An isoleucine, flanked by glycine and alanine in a strand near the amino terminus, lies within the site considered here on a bacterial Cu-Zn superoxide dismutase. An 87-residue minibinder was varied against this target, and each trial was compared with the baseline, the best design up to that point. All structures and binding outcomes were predicted from modelled complexes, and none was measured.

Target sequence: MSKSGSSVVGIAVFTANDNVITLVIEIENVSPGLHAVHIHKTGDCCSDDAKSAGGHWNPTNEPHGKWGVPPFHSGDIGNINVGSDGVGRLELTTKDRWSIGGSPETNVLGKAIIVHAGGDDFKSQPSGDAGKRIGCGVIASEQ

Starting binder sequence: MVYRAEFDKDAYLLPIELDGETYYVFFRKSKGSRFALFNEKGVFFLSKKEGSEILKEFNRISDSPEERKRYASEYFKGDRLFREALR

Computed backbone of the complex, before any changes:
């Protein structure tokens, strides 16, 4: 869902191959440049500013950081680079941070994936200074 | 098993069968729509040209899920390049 007055649209798809979870996300109608993508702890996109989704999903109690360079939140996906056509795509694979339906510390089901107005600086706490939440989607099974 | 999140209230998911396997067609009704074909193994995003062709036909046949499934199945059956990406 588009949030904070944006026109963001897109899809995030999580797939599992054994223990390996792959995220593929594509967004459209976004200003060119870097836009942060994070997993937030509450799968609730109802508020207009997506604050209903709560803070970053941080099951390991780590500070905000850069994906793959500990310490970092399990939800610290990173930045989508949006081109001049307003489209961005990101792919990320992990075998240790995420599961689908596994333990509470790794289970992405029922969480929210959020696109931010700005980029992630990989340092600022708690959110990388990414700005407003412009897109929000609940991670759920096919229905 | 496939899990998704979507950022568009006008997004649709249309399950289709191709050669005994279930695939999911993601599309939106809005102008400049993105189409994707995916299954448990991966995601193939269609070009704007391909997506526009499918959307034009989907809008012509109105709100008939059965007719949309039939059209999408024939469309993707006739083009095999995406199936290599999803193997």
């Amino acid at each position: 869902m588009s949030k904070s007055g944006s026109s963001v649209v897109g899809i995030a798809v999580f797939t599992a191959n054994d223990n390996v979870i792959t995220l593929v996300i594509e967004i459209e109608n976004v200003s060119p440049g870097l836009h942060a993508v994070h997993i937030h702890k509450t799968g609730d996109c109802c508020s207009d500013d997506a604050k209903s989704a709560g803070g970053h999903w941080n099951p390991t109690n780590e500070p905000h950081g850069k994906w793959g360079v500990p310490p970092f939140h399990s939800g610290d996906i990173g930045n989508i680079n949006v081109g001049s056509d307003g489209v961005g795509r990101l792919e990320l694979t992990t075998k240790d941070r995420w599961s689908i339906g596994g333990s509470p510390e790794t289970n992405v089901l029922g969480k929210a994936i959020i696109v931010h107005a700005g980029g992630d600086d990989f340092k600022s706490q708690p959110s990388g200074d990414a700005g407003k939440r412009i897109g929000c989607g609940v991670i759920a099974s096919e229905q | 098993m496939v899990y998704r999140a979507e950022f568009d209230k006008d997004a649709y998911l249309l399950p289709i069968e191709l050669d005994g396997e279930t695939y999911y067609v993601f599309f939106r009704k809005s102008k400049g729509s993105r189409f994707a074909l995916f299954n448990e193994k991966g995601v193939f995003f269609l070009s704007k040209k391909e997506g526009s062709e499918i959307l034009k036909e989907f809008n012509r046949i109105s709100d008939s899920p059965e007719e949309r499934k039939r059209y999408a199945s024939e469309y993707f059956k006739g083009d095999r390049l995406f199936r290599e990406a999803l193997r």

## Trial 1: positions 5 and 8

The predicted effect of methionine in place of both Ala5 and Asp8 was to reduce target engagement. These positions lay in the binder's first strand and the following loop. Neither design could be placed reliably on the target, so no contact explained the loss, and the starting design remained the baseline.

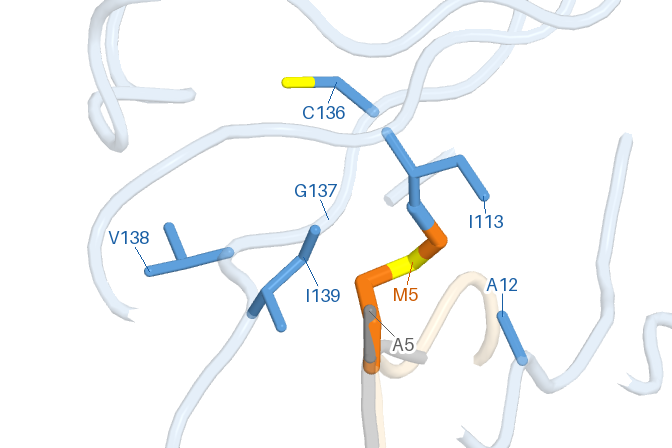
Methionine (orange) in place of binder Ala5 (gray), with target residues including Ala12, Ile113 and Ile139 in blue. The close-ups each come from a single predicted structure, whose polar contacts are dashed; only those that persist from model to model count as bonds in the text.

## Trial 2: positions 28 and 45

Lysine in place of Arg28 and tyrosine in place of Phe45 were evaluated next, and the resulting binder was predicted to be looser. Both changes, in the binder's third and fifth strands, were chemically conservative. The binding geometry remained uncertain, and neither was kept.

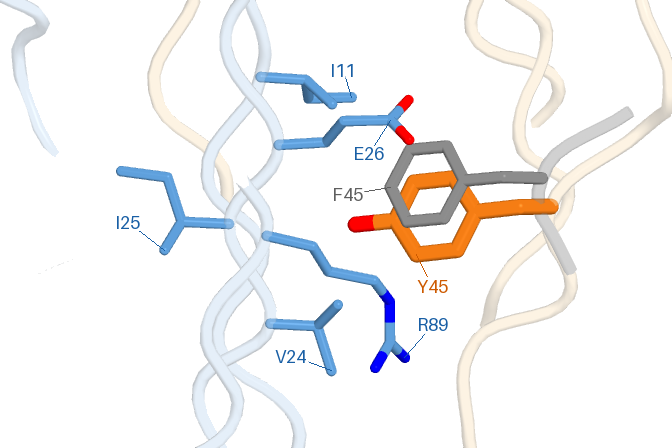
Tyrosine in place of binder Phe45, with target Ile11, Val24 and Glu26.

## Trial 3: position 13

According to the model, aspartate in place of Leu13 likely had little effect on binding. It put a charge at a hydrophobic position in the binder's second strand, but without a settled complex this said little about that position's needs. Leucine stayed.

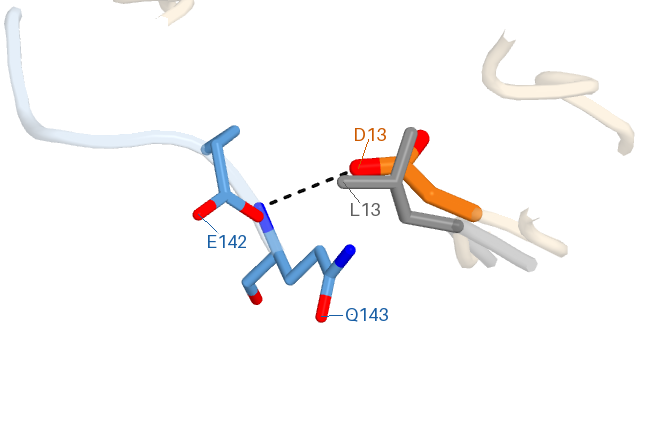
Aspartate in place of binder Leu13, with target Glu142 and Gln143.

## Trial 4: position 5

As for tryptophan in place of Ala5, predicted binding was essentially unaffected. The much larger side chain still gave the binder no well-defined position on the target, and the baseline stood.

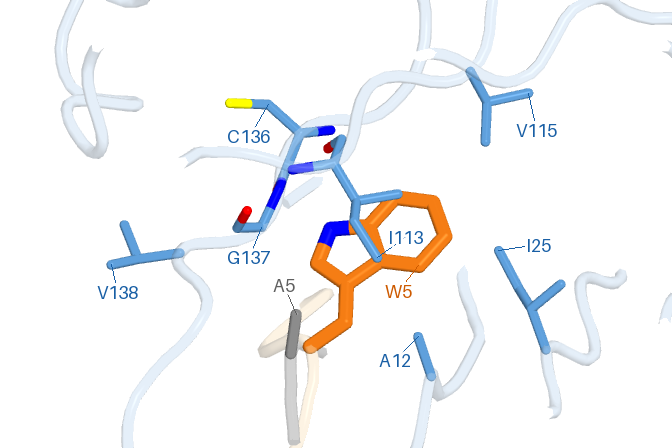
Tryptophan in place of binder Ala5, with target Ala12, Ile113 and Val115.

## Trial 5: position 4

In the variant with tyrosine in place of Arg4, predicted recognition of the target was far better, and this became the baseline. The binder now adopted a defined pose. Tyr4, in its first strand, rested against target Ile11 and Val13 and made a main-chain hydrogen bond with target Ala140.

An aromatic ring probably suited these branched hydrophobic residues better than a flexible, charged arginine did. Tyrosine also favors strand conformations, which may have helped the two backbones pair.

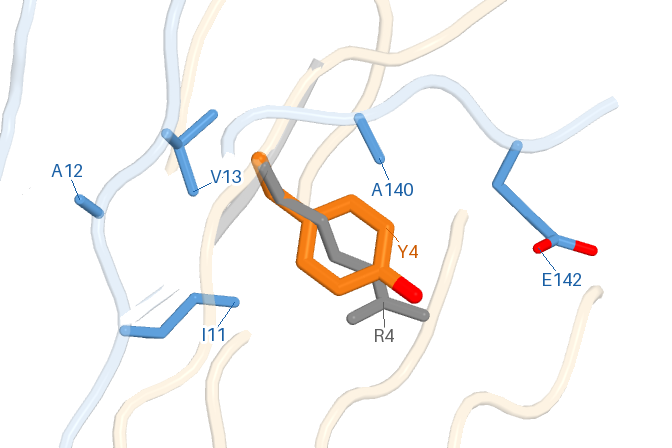
Tyrosine in place of binder Arg4, with target Ile11, Val13 and Ala140.

## Trial 6: positions 3 and 39

The model estimated that tryptophan in place of Tyr3, with tyrosine in place of Asn39, greatly diminished binding. Binder Tyr3 had paired its backbone with target Phe14 and nestled against target Ile100, Leu109 and Ser141, while Asn39, in the binder's fourth strand, had only grazed target Thr15. The variant lost its defined pose and was discarded. Tryptophan may have been too large, although the changes were not tested separately.

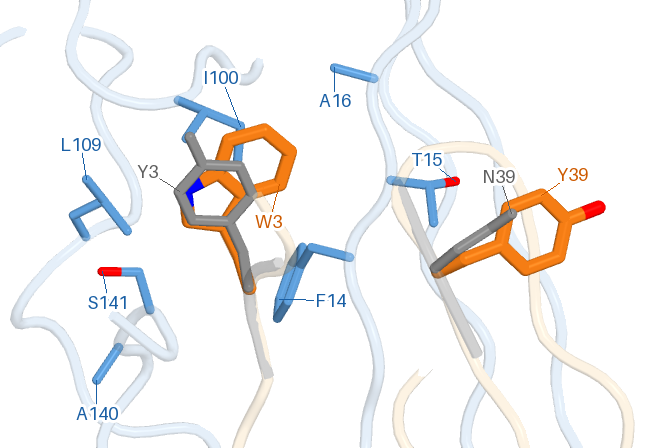
Tryptophan and tyrosine in place of binder Tyr3 and Asn39, with target Phe14, Thr15, Ile100 and Leu109.

## Trial 7: positions 4 and 34

The computed effect of phenylalanine in place of Tyr4 and leucine in place of Arg34 was weaker engagement. Binder Phe4 kept the tyrosine's contacts and added target Glu142. In a binder loop, Leu34 still lay against target Glu26 and Glu28, but the salt bridge to the former and a hydrogen bond to the latter were gone. Binder Arg28 also lost its salt bridge with target Glu28. Leaving this acidic patch without positive partners was a plausible cause, and both changes were dropped.

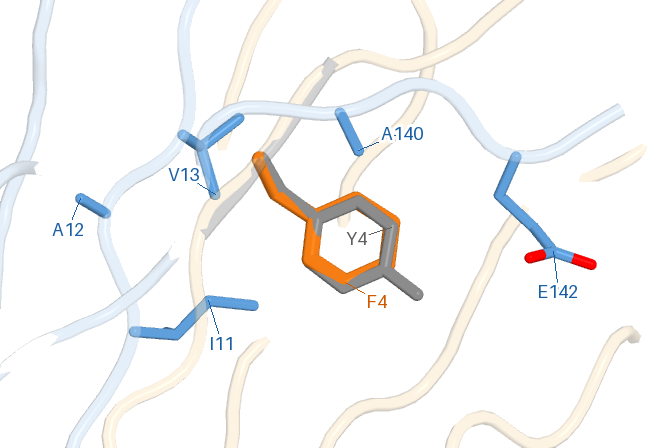
Phenylalanine in place of binder Tyr4, with target Ile11, Val13 and Glu142.

## Trial 8: positions 3 and 4

Serine in place of Tyr3 and methionine in place of Tyr4 together gave a binder predicted to be far looser. Both positions kept their main-chain hydrogen bonds, and Met4 still covered target Ile11 and Val13. The short Ser3, however, no longer reached target Ile100, Leu109 or Ser141, and binder Phe38 lost contact with target Ile11. Backbone pairing apparently could not make up for lost aromatic packing, so both tyrosines stayed.

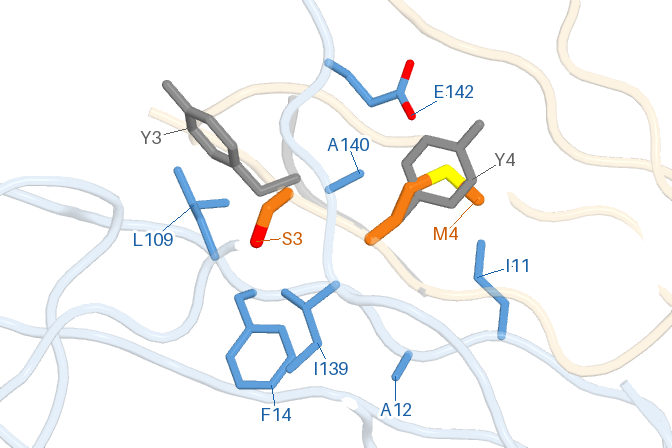
Serine and methionine in place of binder Tyr3 and Tyr4, with target Ile11, Phe14 and Leu109.

## Trial 9: positions 4 and 26

By the model's account, isoleucine in place of Tyr4 and tryptophan in place of Phe26 likely diminished binding. Ile4 preserved the tyrosine's contacts, and Trp26, in the binder's third strand, touched target Gly10 as well as Ile11. Yet binder Glu6 now lay near the like charge of target Glu142, and binder Arg34 lost its hydrogen bond to target Glu28. These indirect costs may have outweighed the added packing. The baseline was retained.

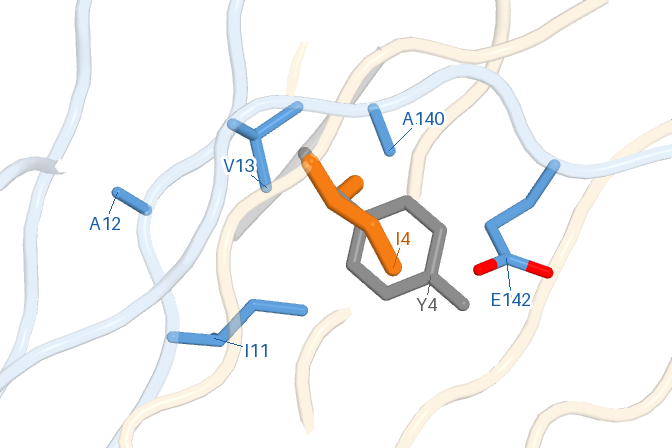
Isoleucine in place of binder Tyr4, with target Ile11, Val13 and Glu142.

## Trial 10: position 8

With leucine in place of Asp8, predicted binding suffered greatly. The aspartate, in the loop after the binder's first strand, had touched target Val9 and hydrogen-bonded to the backbone of target Gly10. The leucine variant had no dependable placement and was set aside. Its bulky hydrophobic side chain may have been hard for this loop to accommodate.

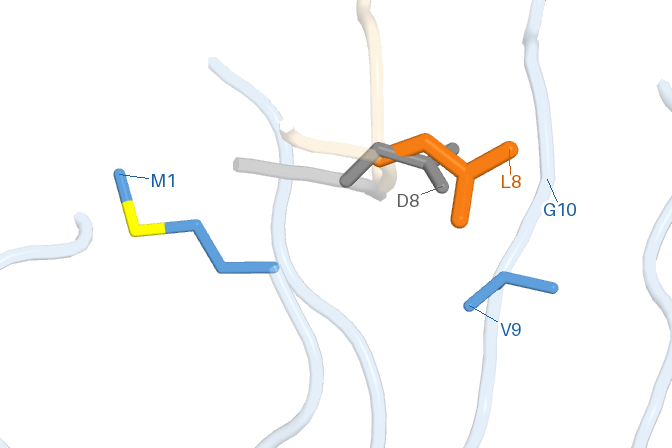
Leucine in place of binder Asp8, with target Met1, Val9 and Gly10.

## Trial 11: position 8

In the variant with alanine in place of Asp8, predicted recognition was intact. Alanine kept the contact with target Val9 and gave up the hydrogen bond to target Gly10. That bond therefore seemed dispensable, supporting the inference that leucine's size or shape had been the difficulty. With no clear gain, the baseline stayed as it was.

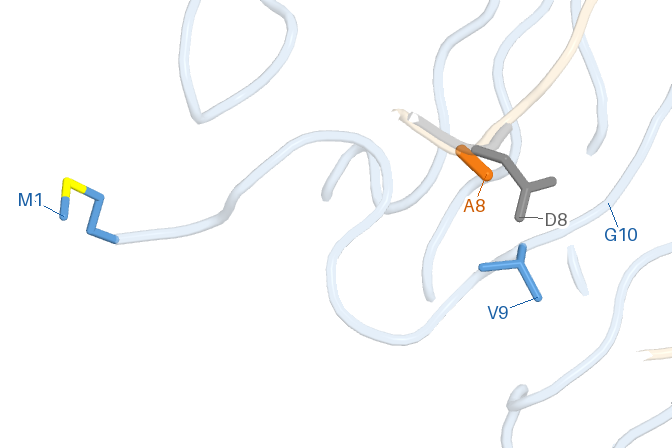
Alanine in place of binder Asp8, with target Met1, Val9 and Gly10.

## Trial 12: positions 4 and 73

The model estimated that arginine in place of Tyr4, with lysine in place of Ser73, sharply diminished binding. The defined pose disappeared, and neither change was kept. Ser73, in the binder's second helix, had made no lasting target contact. Removing the ring from target Ile11 and Val13 was the likelier cause, since it reversed trial 5.

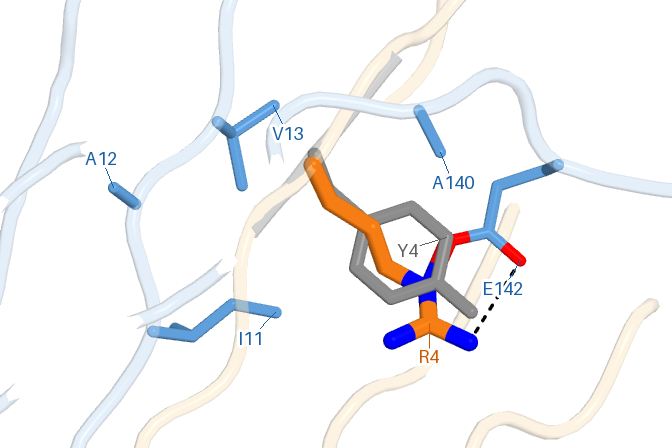
Arginine in place of binder Tyr4, with target Ile11, Val13 and Ala140.

## Trial 13: positions 6 and 8

The predicted effect of asparagine in place of Glu6 and alanine in place of Asp8 was improved engagement, and both entered the baseline. Asn6, in the binder's first strand, kept the main-chain hydrogen bond with target Met1, while Ala8 behaved as in trial 11. Binder Lys9 gained contact with target Met1, and binder Phe26 with target Gly10.

Because alanine alone had been neutral, the gain probably depended on Asn6, by itself or with Ala8. Removing negative charge may have eased the approach to acidic target residues such as Glu142.

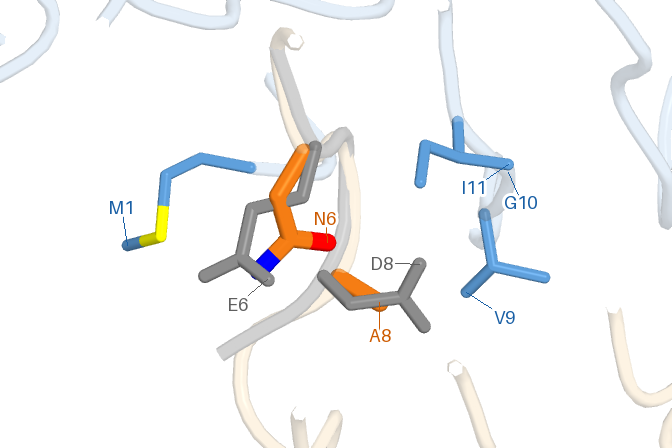
Asparagine and alanine in place of binder Glu6 and Asp8, with target Met1, Val9, Gly10 and Ile11.

## Trial 14: positions 43 and 47

Alanine in place of Val43 was evaluated with glutamate in place of Ser47, and the result was a looser binder in the model. Val43, in the binder's fifth strand, had spanned target Val13 and Val24, whereas alanine reached only Val13. Loop position 47 made no persistent contact in either form. Thinner hydrophobic cover may explain the loss, even though binder Phe45 now reached target Val24. The pair was not carried forward.

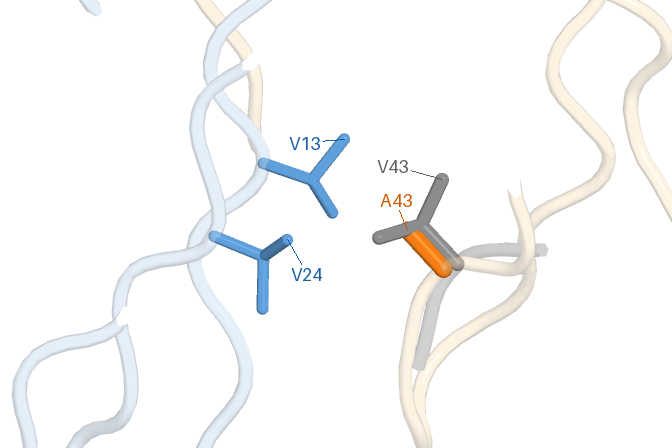
Alanine in place of binder Val43, with target Val13 and Val24.

## Trial 15: position 48

According to the model, proline in place of Lys48 likely made no difference to binding. The lysine, in the binder's first helix, had only brushed target Glu28, and proline made no regular contact. So marginal an interaction apparently contributed little, and the baseline stood.

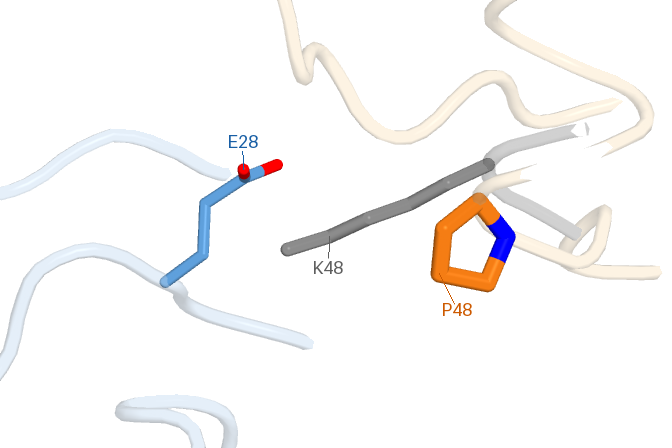
Proline in place of binder Lys48, with target Glu28.

## Trial 16: position 42

As for arginine in place of Gly42, predicted binding was about the same. Either residue, in the binder's fifth strand, only skimmed target Thr15, suggesting that the long side chain found room outside the interface. New contacts elsewhere, including a main-chain hydrogen bond between binder Glu40 and target Ala16, brought no net benefit. Glycine stayed.

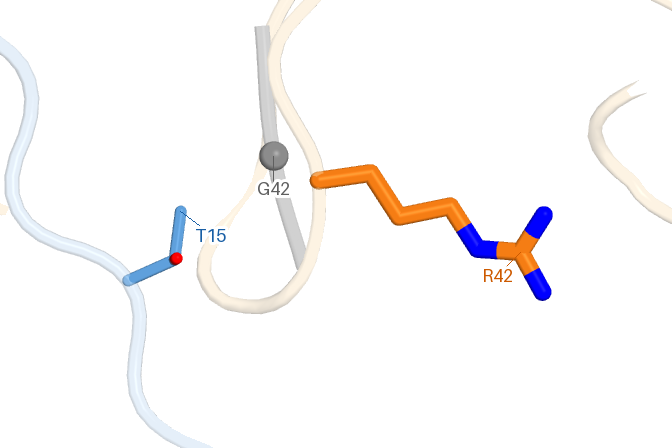
Arginine in place of binder Gly42, with target Thr15.

## Trial 17: position 13

In the variant with tyrosine in place of Leu13, predicted recognition was far poorer. Leucine had leaned against target Glu142, whereas tyrosine made only glancing contact with target Ile11. Binder Val2 also parted from target Glu142, and binder Phe26 from target Gly10, so the larger ring may have displaced its neighbors. The earlier tolerance of aspartate had come in a design with no defined interface to disturb. Leucine was retained.

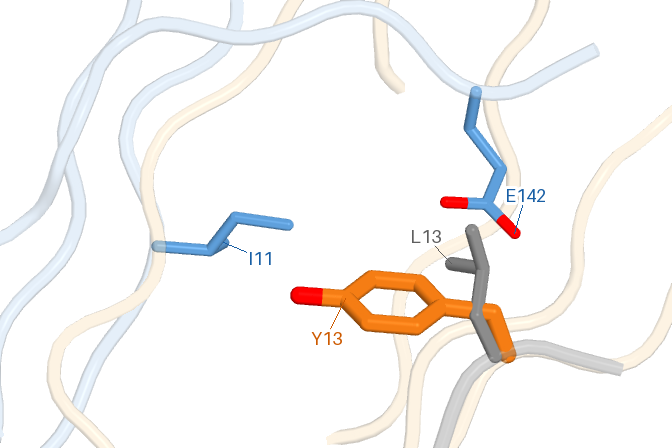
Tyrosine in place of binder Leu13, with target Ile11 and Glu142.

## Trial 18: positions 34 and 79

The model estimated that isoleucine in place of Arg34, with leucine in place of Asp79, diminished binding. Binder Ile34 lay against target Glu26, Ile27 and Glu28 but could not form arginine's salt bridge with Glu26. Binder loop position 79 had no stable target contact before or after. As in trial 7, lost charge pairing was a reasonable explanation, though neither trial isolated it. Both changes were dropped.

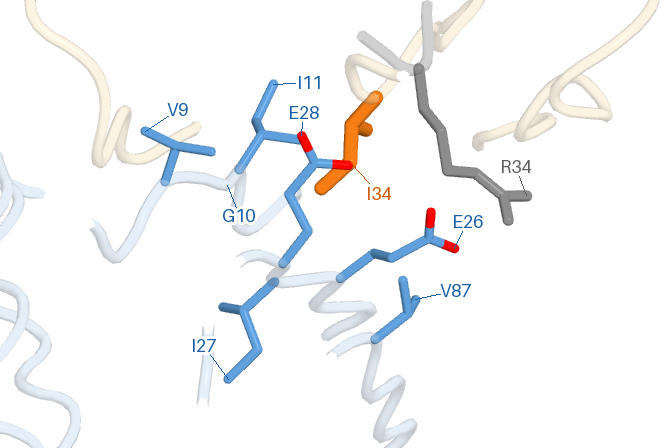
Isoleucine in place of binder Arg34, with target Glu26, Ile27 and Glu28.

## Trial 19: positions 26 and 80

With tyrosine in place of Phe26 and lysine in place of Arg80, predicted engagement was comparable to the baseline. Binder Tyr26 still covered target Gly10 and Ile11 and added a hydrogen bond to the Gly10 backbone, which may only have repaid the cost of taking its hydroxyl out of water. Position 80, in the binder's third helix, made no sustained target contact. Neither change was adopted.

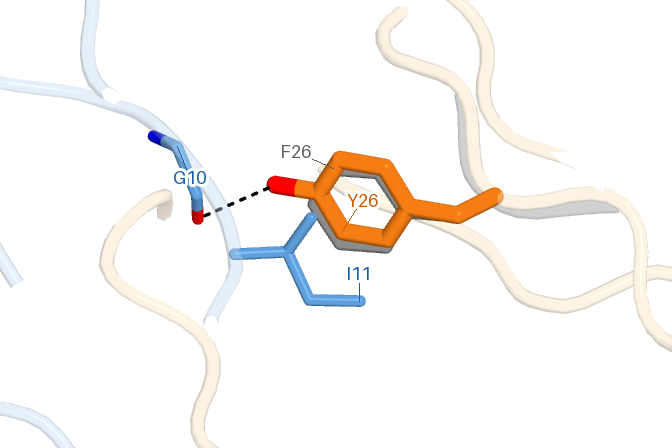
Tyrosine in place of binder Phe26, with target Gly10 and Ile11.

## The final design and the target's preferences

The best design came from trial 13, with tyrosine in place of Arg4, asparagine in place of Glu6 and alanine in place of Asp8. It was predicted to bind far better than the starting design, through a confidently modelled interface.

Final binder sequence: MVYYANFAKDAYLLPIELDGETYYVFFRKSKGSRFALFNEKGVFFLSKKEGSEILKEFNRISDSPEERKRYASEYFKGDRLFREALR

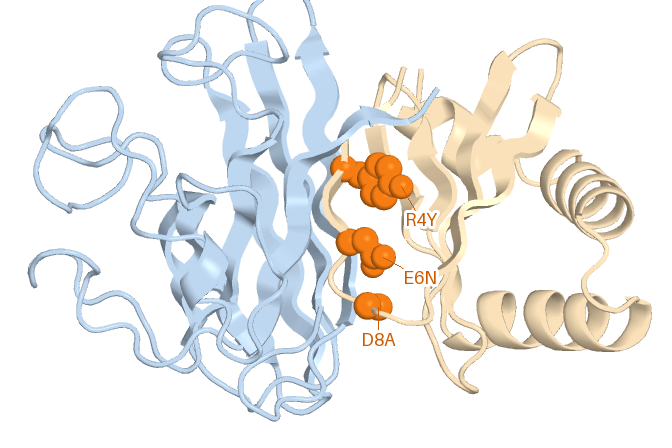
The final complex, with the target in pale blue, the binder in pale orange and the changed side chains as orange spheres.

The predictions favored a binder whose first strand paired its backbone with the target on both sides, at target Ala12 and Phe14 and at target Ala140 and Glu142. Tyrosine was the preferred residue among those tried at binder positions 3 and 4, the first lying against target Ile100 and Leu109, the second over target Ile11 and Val13. Binder Phe7, never varied, sat among hydrophobic target residues including Ile25, Ile27, Ile113 and Val115. Binder Phe26, Phe38, Val43 and Phe45 completed the cover over target Ile11 and Val13, with tyrosine tolerated at position 26.

Around this core, the predictions favored neutral Asn6 together with small Ala8, leucine at binder position 13, and arginine at 34 opposite target Glu26. They argued most directly against arginine at 4, leucine at 8 and tyrosine at 13. With less certainty, because the changes came in pairs, they also disfavored serine or tryptophan at 3, a hydrophobic residue at 34 and a shorter side chain at 43.